Swapping nanobody residues against CDC27

The target was cell division cycle protein 27 homolog (CDC27).

Target sequence: MATKEELYDQALTHFGNNELETAVTAFNMLVEQYPNDVDGHIGLGHAYERMGRYDDAIEAIKKAIEVDPNDPLNYTSLSMCYQRKGMIQEAEDAMAKSHQLQTGT

Starting nanobody, numbered sequentially along the chain: QVQLVESGGGVVQPGRSLRLSCAASGFTIYYYLMGWYRQAPGKQRELVAYILRRSGRARYADSVKGRFTISRDNSKNTMYLQMNSLKPEDTAVYYCARLFSSALSELYWGQGTQVTVSS

In silico complex, binder last:
């Protein structure tokens, strides 16, 4: 049974070689076994976004938010994906949430 | 503009040491997963070591554990790779990389620095 660290190492190796499908496979194995590891969800989001698979990236980022709802940068990432899809209102709402968390308002 | 500039490569005999530097500009390394990869002739690029964003915890490939140390100096915005007990198998071009933060970000590579271990 591969450790969390071993799966992350595999995913980063493939990601760095632009082997994005294989990196996604490794990140998916990681988050299936360790669903509360926010770094796994973040890595999966990066891999999907780099592939242009924005719906899949949004799903991964939303899971990162479920794990760590108070990190404003995850909402910034969500906004970026909505912008890439031309979903302007959703992008503005996500960015507003990010700013709220940064400023406490 | 994001830049990564490696230095410290060279030709050394087996058993000797080298220290690589990766000077970063255009972003703050504290917030990013930063890493070293290497590529030997005819081989795929392999992950050597990385340092986690914020915490600075380090991870290493099995082939370099106990010999290499990754570190960073946030005040200089610079990452380092101390390579001890060098072997001919460590011969490669070494690249520093900016990988992830919580915010989606582009992958950036340095230009690479050659390390050659031979007698």
């Amino acid at each position: 049974m591969a450790t969390k660290e071993e799966l992350y190492d595999q995913a980063l190796t493939h990601f760095g070689n632009n082997e994005l499908e294989t990196a996604v496979t490794a990140f998916n194995m990681l988050v299936e076994q360790y669903p509360n590891d926010v770094d796994g969800h973040i890595g999966l989001g990066h891999a999907y976004e780099r592939m242009g698979r924005y719906d899949d990236a949004i799903e991964a980022i939303k899971k990162a938010i479920e794990v760590d709802p108070n990190d404003p940068l995850n909402y910034t990432s969500l906004s970026m994906c909505y912008q890439r899809k031309g979903m302007i209102q959703e992008a503005e709402d996500a960015m507003a949430k990010s700013h709220q968390l940064q400023t406490g308002t | 503009q994001v830049q990564l500039v490696e230095s410290g490569g060279g030709v050394v005999q087996p058993g000797r040491s080298l220290r690589l530097s990766c000077a970063a500009s255009g972003f703050t390394i504290y917030y990013y997963l930063m890493g070293w990869y290497r590529q030997a002739p005819g081989k795929q690029r392999e992950l050597v070591a990385y340092i986690l964003r914020r915490s600075g915890r380090a991870r290493y490939a099995d082939s370099v554990k106990g010999r290499f140390t990754i570190s960073r100096d946030n005040s200089k915005n610079t990452m380092y790779l101390q390579m001890n007990s060098l072997k001919p198998e460590d011969t490669a071009v070494y690249y520093c990389a900016r990988l992830f933060s919580s915010a989606l970000s582009e992958l950036y590579w340095g230009q690479g620095t050659q390390v050659t271990v031979s007698s």

Every structure and ranking here was computed, and none was measured.

The first design, p.Ser102Lys + p.Leu104Thr in the nanobody's CDR3 loop, ranked far worse than the start. Ser102 had hydrogen-bonded to target Asp71 and Ser77, while Leu104 had nestled among target His46, Glu49, Ile61, Ser77 and Met80. Lysine merely rested against target Thr76, and threonine grazed Glu49.

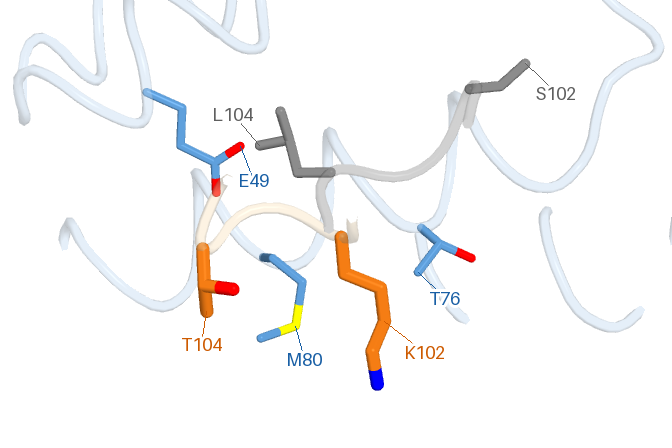
Binder p.Ser102Lys + p.Leu104Thr near target Glu49, Thr76 and Met80, with old side chains gray (overlaid on the new pose), new ones orange and the target blue. The close-ups each come from a single predicted structure, whose polar contacts are dashed; the description keeps to bonds found in a majority of the models.

Also in CDR3, p.Leu104Val + p.Ser105Arg was predicted to bind far worse than the start. The shorter valine lost leucine's packing. Arginine gave up Ser105's backbone hydrogen bond to target His46 and sat near target Arg84, where the positive charges may have repelled each other.

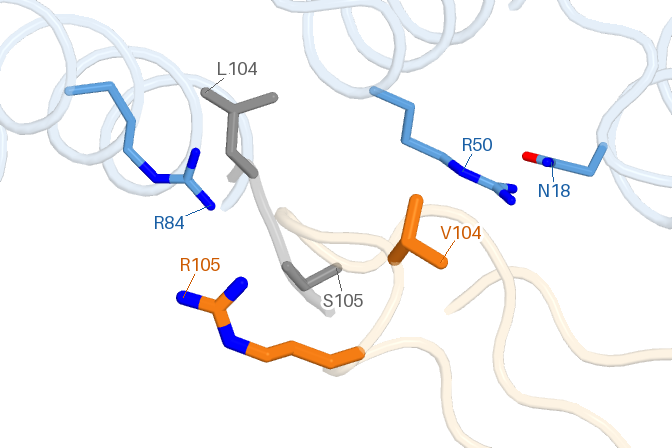
Binder p.Leu104Val + p.Ser105Arg near target Asn18, Arg50 and Arg84.

The CDR3 combination p.Ser102Gly + p.Ala103Asp + p.Leu104Ser ranked better and became the running best. Gly102 hydrogen-bonded backbone to backbone with target Ser77, a close approach that lacking a side chain may allow. Asp103 and Ser104 made little contact, but binder Tyr31 and Leu52 gained packing. Leu104 was thus dispensable in this combination.

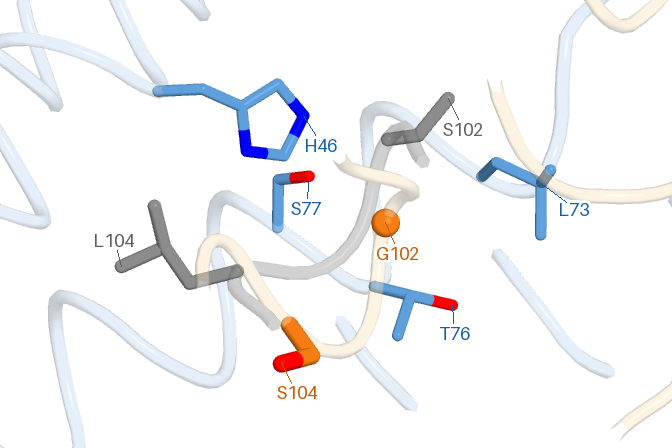
Binder p.Ser102Gly + p.Leu104Ser near target His46, Leu73, Thr76 and Ser77.

Next door, p.Ser101Gly ranked better still and was kept. The backbone hydrogen bond to target His46 remained, while Arg53 in binder CDR2 traded a salt bridge with target Asp71 for hydrogen bonds to Asn74 and Ser77. Glycine may have given the neighboring loop room to settle.

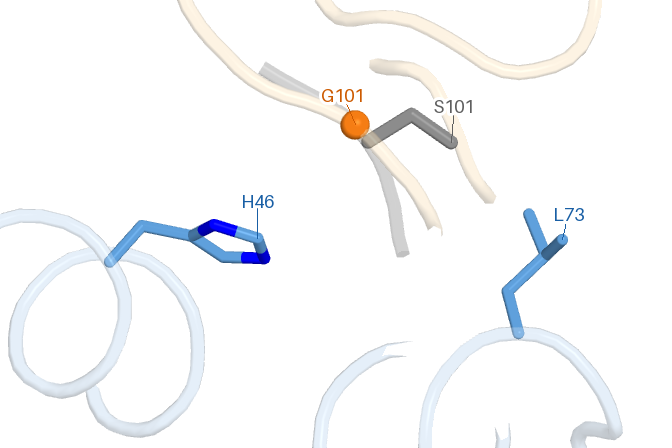
Binder p.Ser101Gly near target His46 and Leu73.

Spanning CDR2 and CDR3, p.Arg54Lys + p.Leu99Trp + p.Asp103Gly ranked far worse than the running best. Lysine kept the salt bridge to target Asp71, and tryptophan still covered Leu12 and Phe15. However, binder Arg53, Gly102 and Ser105 lost hydrogen bonds, suggesting that the loops had shifted.

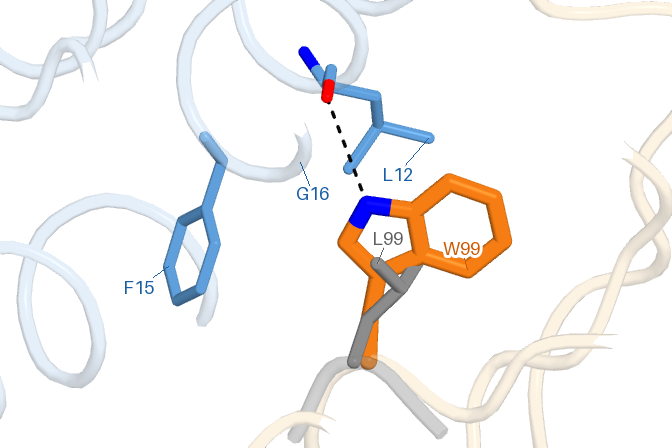
Binder p.Leu99Trp near target Leu12, Phe15 and Gly16.

On its own, p.Leu99Tyr ranked about the same and was not kept. Tyrosine lay against target Leu12 and Phe15 as leucine had, so this hydrophobic patch apparently accepted a ring, although some nanobody framework contacts slipped away.

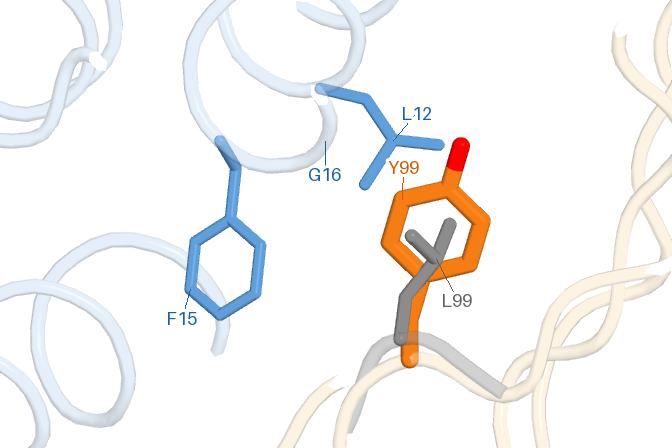
Binder p.Leu99Tyr near target Leu12, Phe15 and Gly16.

With a swap in each CDR, p.Leu33Gly + p.Arg54Leu + p.Ser105Asp was predicted to bind far worse. Gly33 lost contact with target Tyr8 and Leu12, and Leu54 could not form the salt bridge to target Asp71. Binder Ser105 had hydrogen-bonded to target His46 and Glu49, whereas aspartate placed a negative charge beside that glutamate.

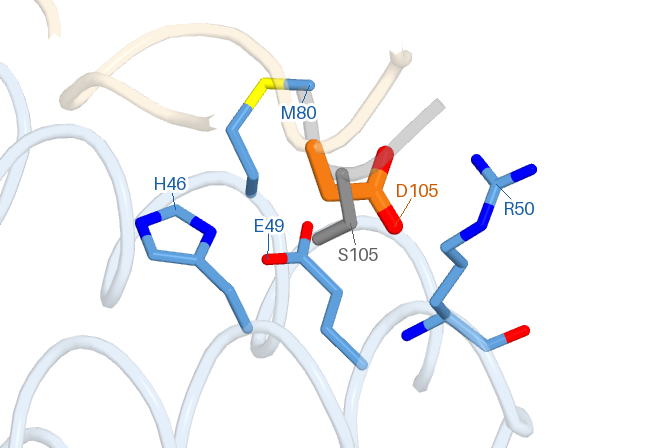
Binder p.Ser105Asp near target His46, Glu49 and Arg50.

The CDR3 design p.Phe100Arg + p.Gly101Ala + p.Ser105Met ranked far worse. It removed both the ring lying against target Phe15, Gly43 and His46 and the hydrogen-bonding serine. The nanobody could not be placed reliably, so its new contacts could not be read.

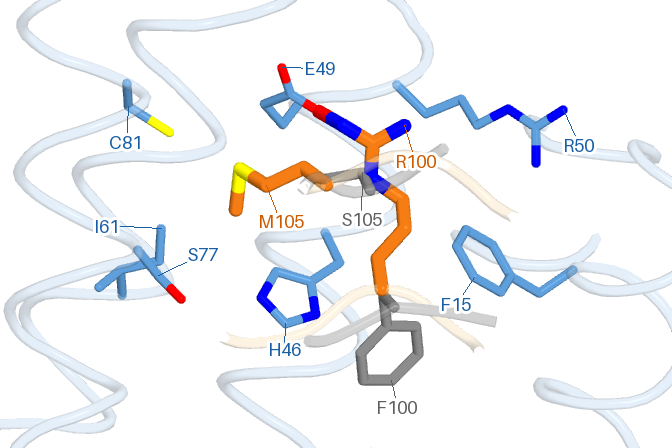
Binder p.Phe100Arg + p.Ser105Met with target Phe15, His46, Glu49 and Arg50.

Tried alone, p.Leu33Gly in CDR1 left the ranking essentially unchanged and was set aside. Packing against target Tyr8 and Leu12 vanished again, while binder Phe100 picked up contact with Leu12. The earlier drop involving this swap therefore probably depended on the changes at 54 or 105.

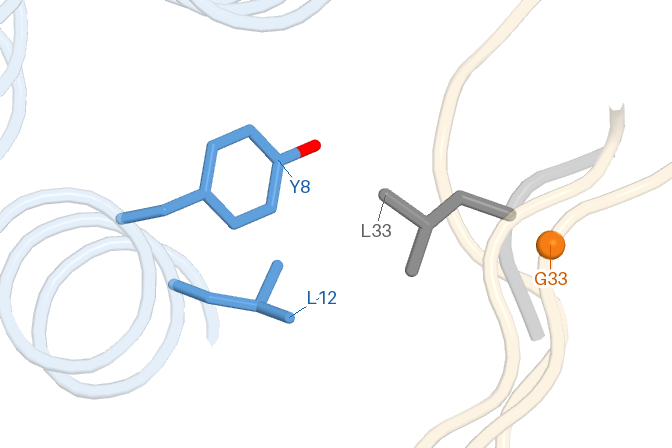
Binder p.Leu33Gly near target Tyr8 and Leu12.

The next design, p.Arg54Asn + p.Gly102Glu + p.Glu106Asp, ranked worse. Neutral Asn54 lost the salt bridge to target Asp71. Glu102 retained a hydrogen bond to target Ser77 but lost the backbone-to-backbone one, and Asp106 only brushed target Arg50. Either loss could have mattered.

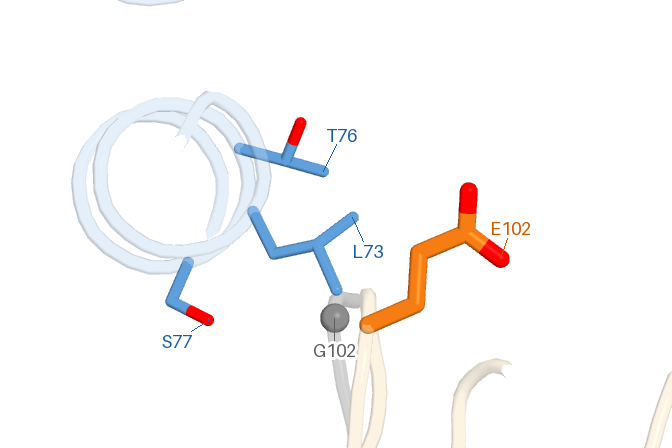
Binder p.Gly102Glu near target Leu73, Thr76 and Ser77.

The pair p.Arg54Gly + p.Gly102Tyr was likewise predicted to bind worse. The salt bridge to target Asp71 disappeared again, and tyrosine leaned on target Thr76 without glycine's bonds to Ser77. With both positions changing again, their effects could not be separated.

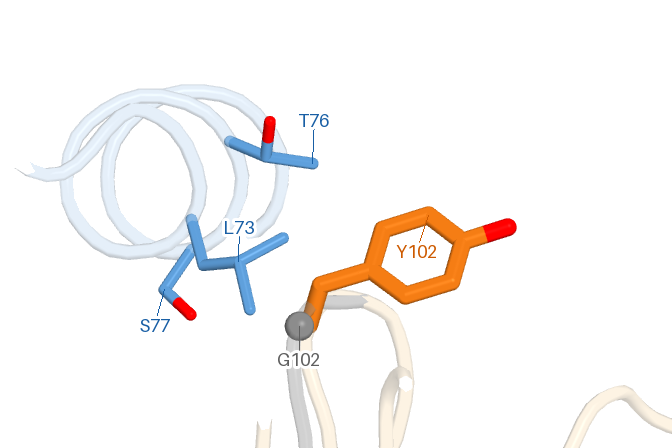
Binder p.Gly102Tyr near target Leu73, Thr76 and Ser77.

The single swap p.Ser105Asn ranked worse. Asparagine still bonded to the backbone of target His46, but lost serine's hydrogen bonds to the His46 and Glu49 side chains. Polarity alone seemed insufficient, perhaps because the longer amide could not match the hydroxyl's geometry.

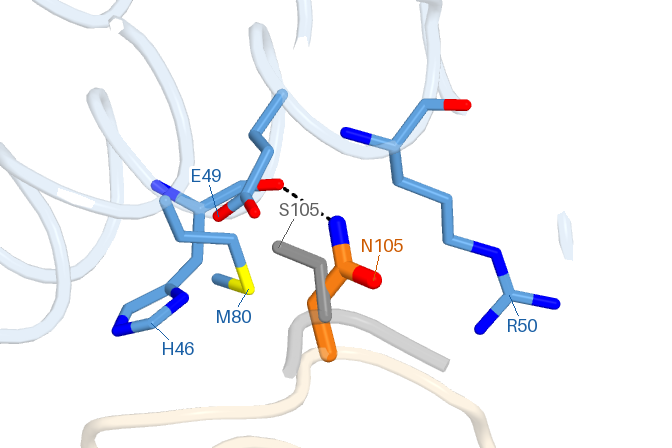
Binder p.Ser105Asn near target His46, Glu49 and Arg50.

In CDR2, p.Arg59Lys ranked about level with the running best and was not adopted. Lysine preserved the positive charge but only skimmed target Glu5, where arginine had packed, suggesting that this packing mattered little.

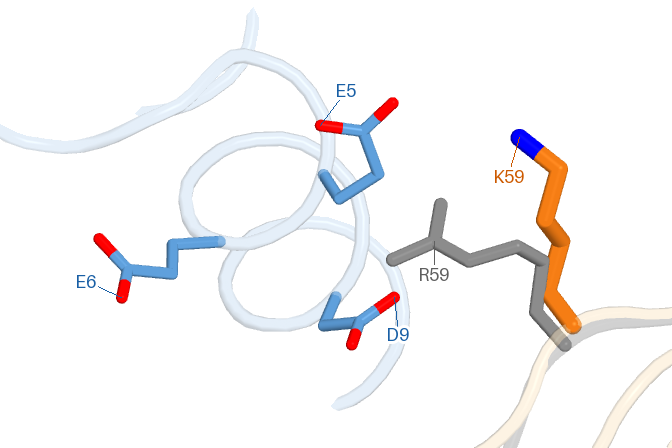
Binder p.Arg59Lys near target Glu5, Glu6 and Asp9.

Back in CDR3, p.Gly101Tyr + p.Leu107Met ranked worse. Tyrosine reached target Asp39 and Ile42 but lost the backbone bond to His46, while methionine met target Phe15 in place of Gly16 and Arg50. Binder Arg53 lost the hydrogen bonds it had gained with Gly101, consistent with a need for space there.

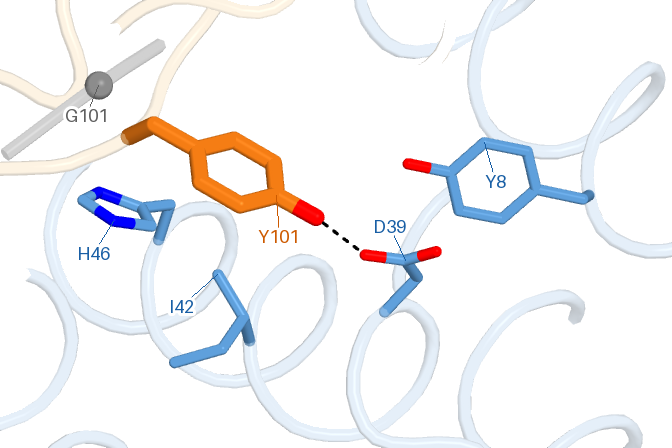
Binder p.Gly101Tyr near target Asp39, Ile42 and His46.

Across CDR2 and CDR3, p.Leu52Phe + p.Leu107Val was predicted to bind better and became the running best. The larger Phe52 kept contact with target Tyr8 and extended to Asp39, which also gained a salt bridge from binder Arg57. Val107 stayed against target Arg50 and exchanged Gly16 for Phe15. Either hydrophobic swap, or both, may have improved the fit.

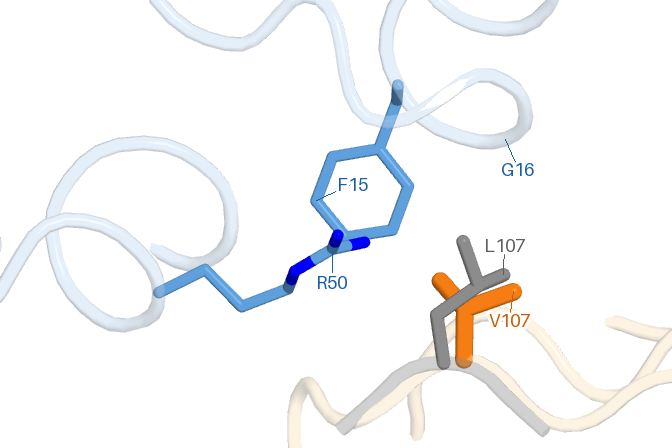
Binder p.Leu107Val near target Phe15, Gly16 and Arg50.

Against this new running best, p.Arg54Lys + p.Phe100Leu ranked worse. Lysine formed salt bridges with target Asp68 and Asp71 but lacked arginine's packing along Asp71, Pro72 and Leu73. Leucine kept most of phenylalanine's contacts, exchanging target Ile42 for Leu12. Preserving charge and hydrophobicity was apparently not enough.

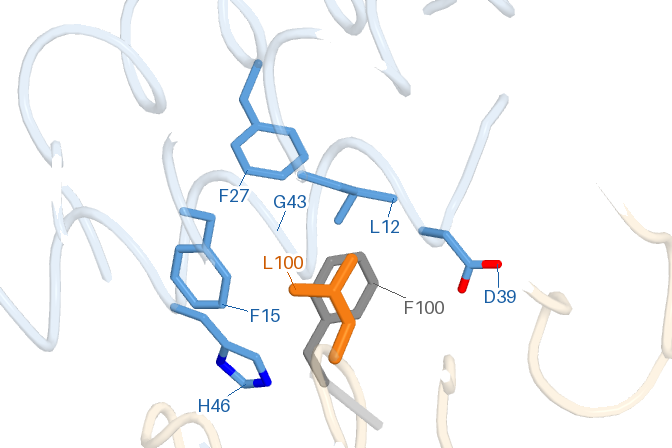
Binder p.Phe100Leu near target Leu12, Phe15, Gly43 and His46.

Combining p.Arg59Leu + p.Gly102Asn + p.Ser105Trp gave a design that ranked far worse. No trustworthy arrangement of the complex emerged. Crowding is a plausible guess, since larger residues replaced the small ones that had bonded to target Ser77, His46 and Glu49.

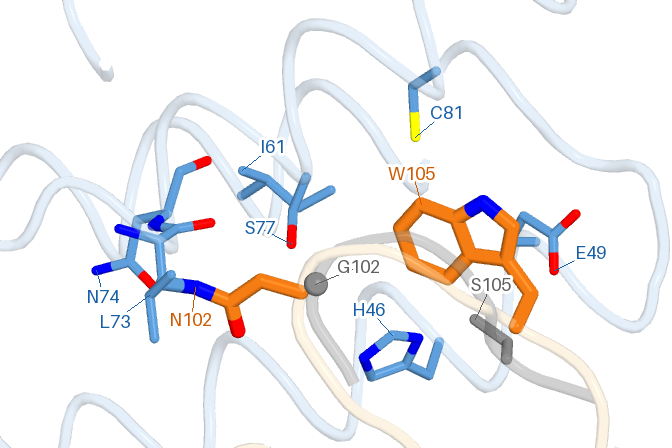
Binder p.Gly102Asn + p.Ser105Trp with target His46, Glu49 and Ser77.

By itself, p.Ser105Met was predicted to bind far worse. Methionine touched target Glu49 but, lacking a hydroxyl, made none of serine's hydrogen bonds to His46 and Glu49. Binder Arg53 and Arg54 also lost packing. The drop exceeded that with asparagine, which had retained part of the hydrogen bonding.

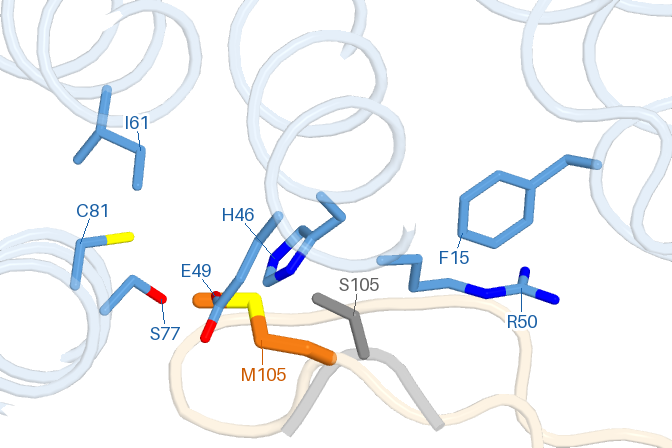
Binder p.Ser105Met near target His46, Glu49 and Arg50.

The design p.Phe52Arg + p.Val107Trp ranked far worse. Arg52 formed a salt bridge with target Asp39, but binder Arg57 lost its own, and the ring's contact with target Tyr8 was gone. Tryptophan left target Arg50 to spread over Leu12, Phe15 and Gly16, possibly crowding binder Leu99, which lost contact with that phenylalanine.

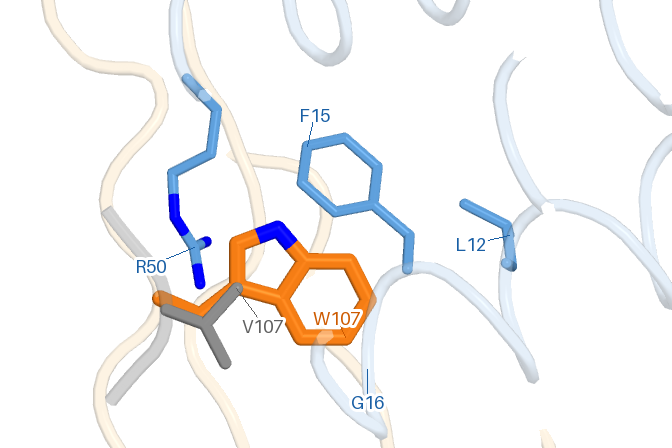
Binder p.Val107Trp near target Leu12, Phe15, Gly16 and Arg50.

The best design overall carried p.Leu52Phe + p.Ser101Gly + p.Ser102Gly + p.Ala103Asp + p.Leu104Ser + p.Leu107Val. It ranked far better than the start, with a confidently predicted interface.

Final sequence: QVQLVESGGGVVQPGRSLRLSCAASGFTIYYYLMGWYRQAPGKQRELVAYIFRRSGRARYADSVKGRFTISRDNSKNTMYLQMNSLKPEDTAVYYCARLFGGDSSEVYWGQGTQVTVSS

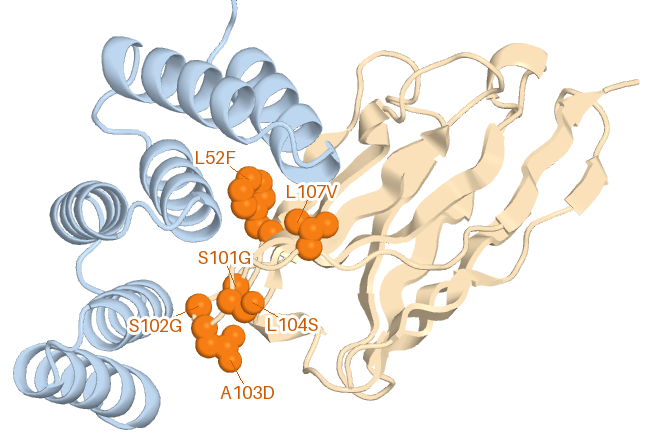
The final complex, with the target pale blue, the binder pale orange and side chains that differ from the start as orange spheres.

For this target, the predictions favor a CDR3 that lies close to the helices through small residues. The clearest evidence supports glycine at binder position 101 and serine at 105, whose hydroxyl suits target His46 and Glu49. Glycine at 102, bonded to target Ser77, also appears favored, although it was never tested alone.

Around these, the favored design sets binder Leu99, Phe100 and Val107 against target Phe15, binder Phe52 against target Tyr8 and Asp39, and binder Arg53 and Arg54 beside the acidic target Asp71. Those hydrophobic and charged preferences rest mostly on contacts and combined swaps. Binder Tyr37, Arg45, Leu47 and Tyr50 also line the interface but were never varied, while positions 33, 59 and 99 each tolerated a single swap.

The predictions argue against enlarging binder position 105 and, less directly, against bulk at 101, 102 or 107, removing Arg54, or placing like charges together. New salt bridges or broader packing did not rescue designs that gave up established contacts elsewhere.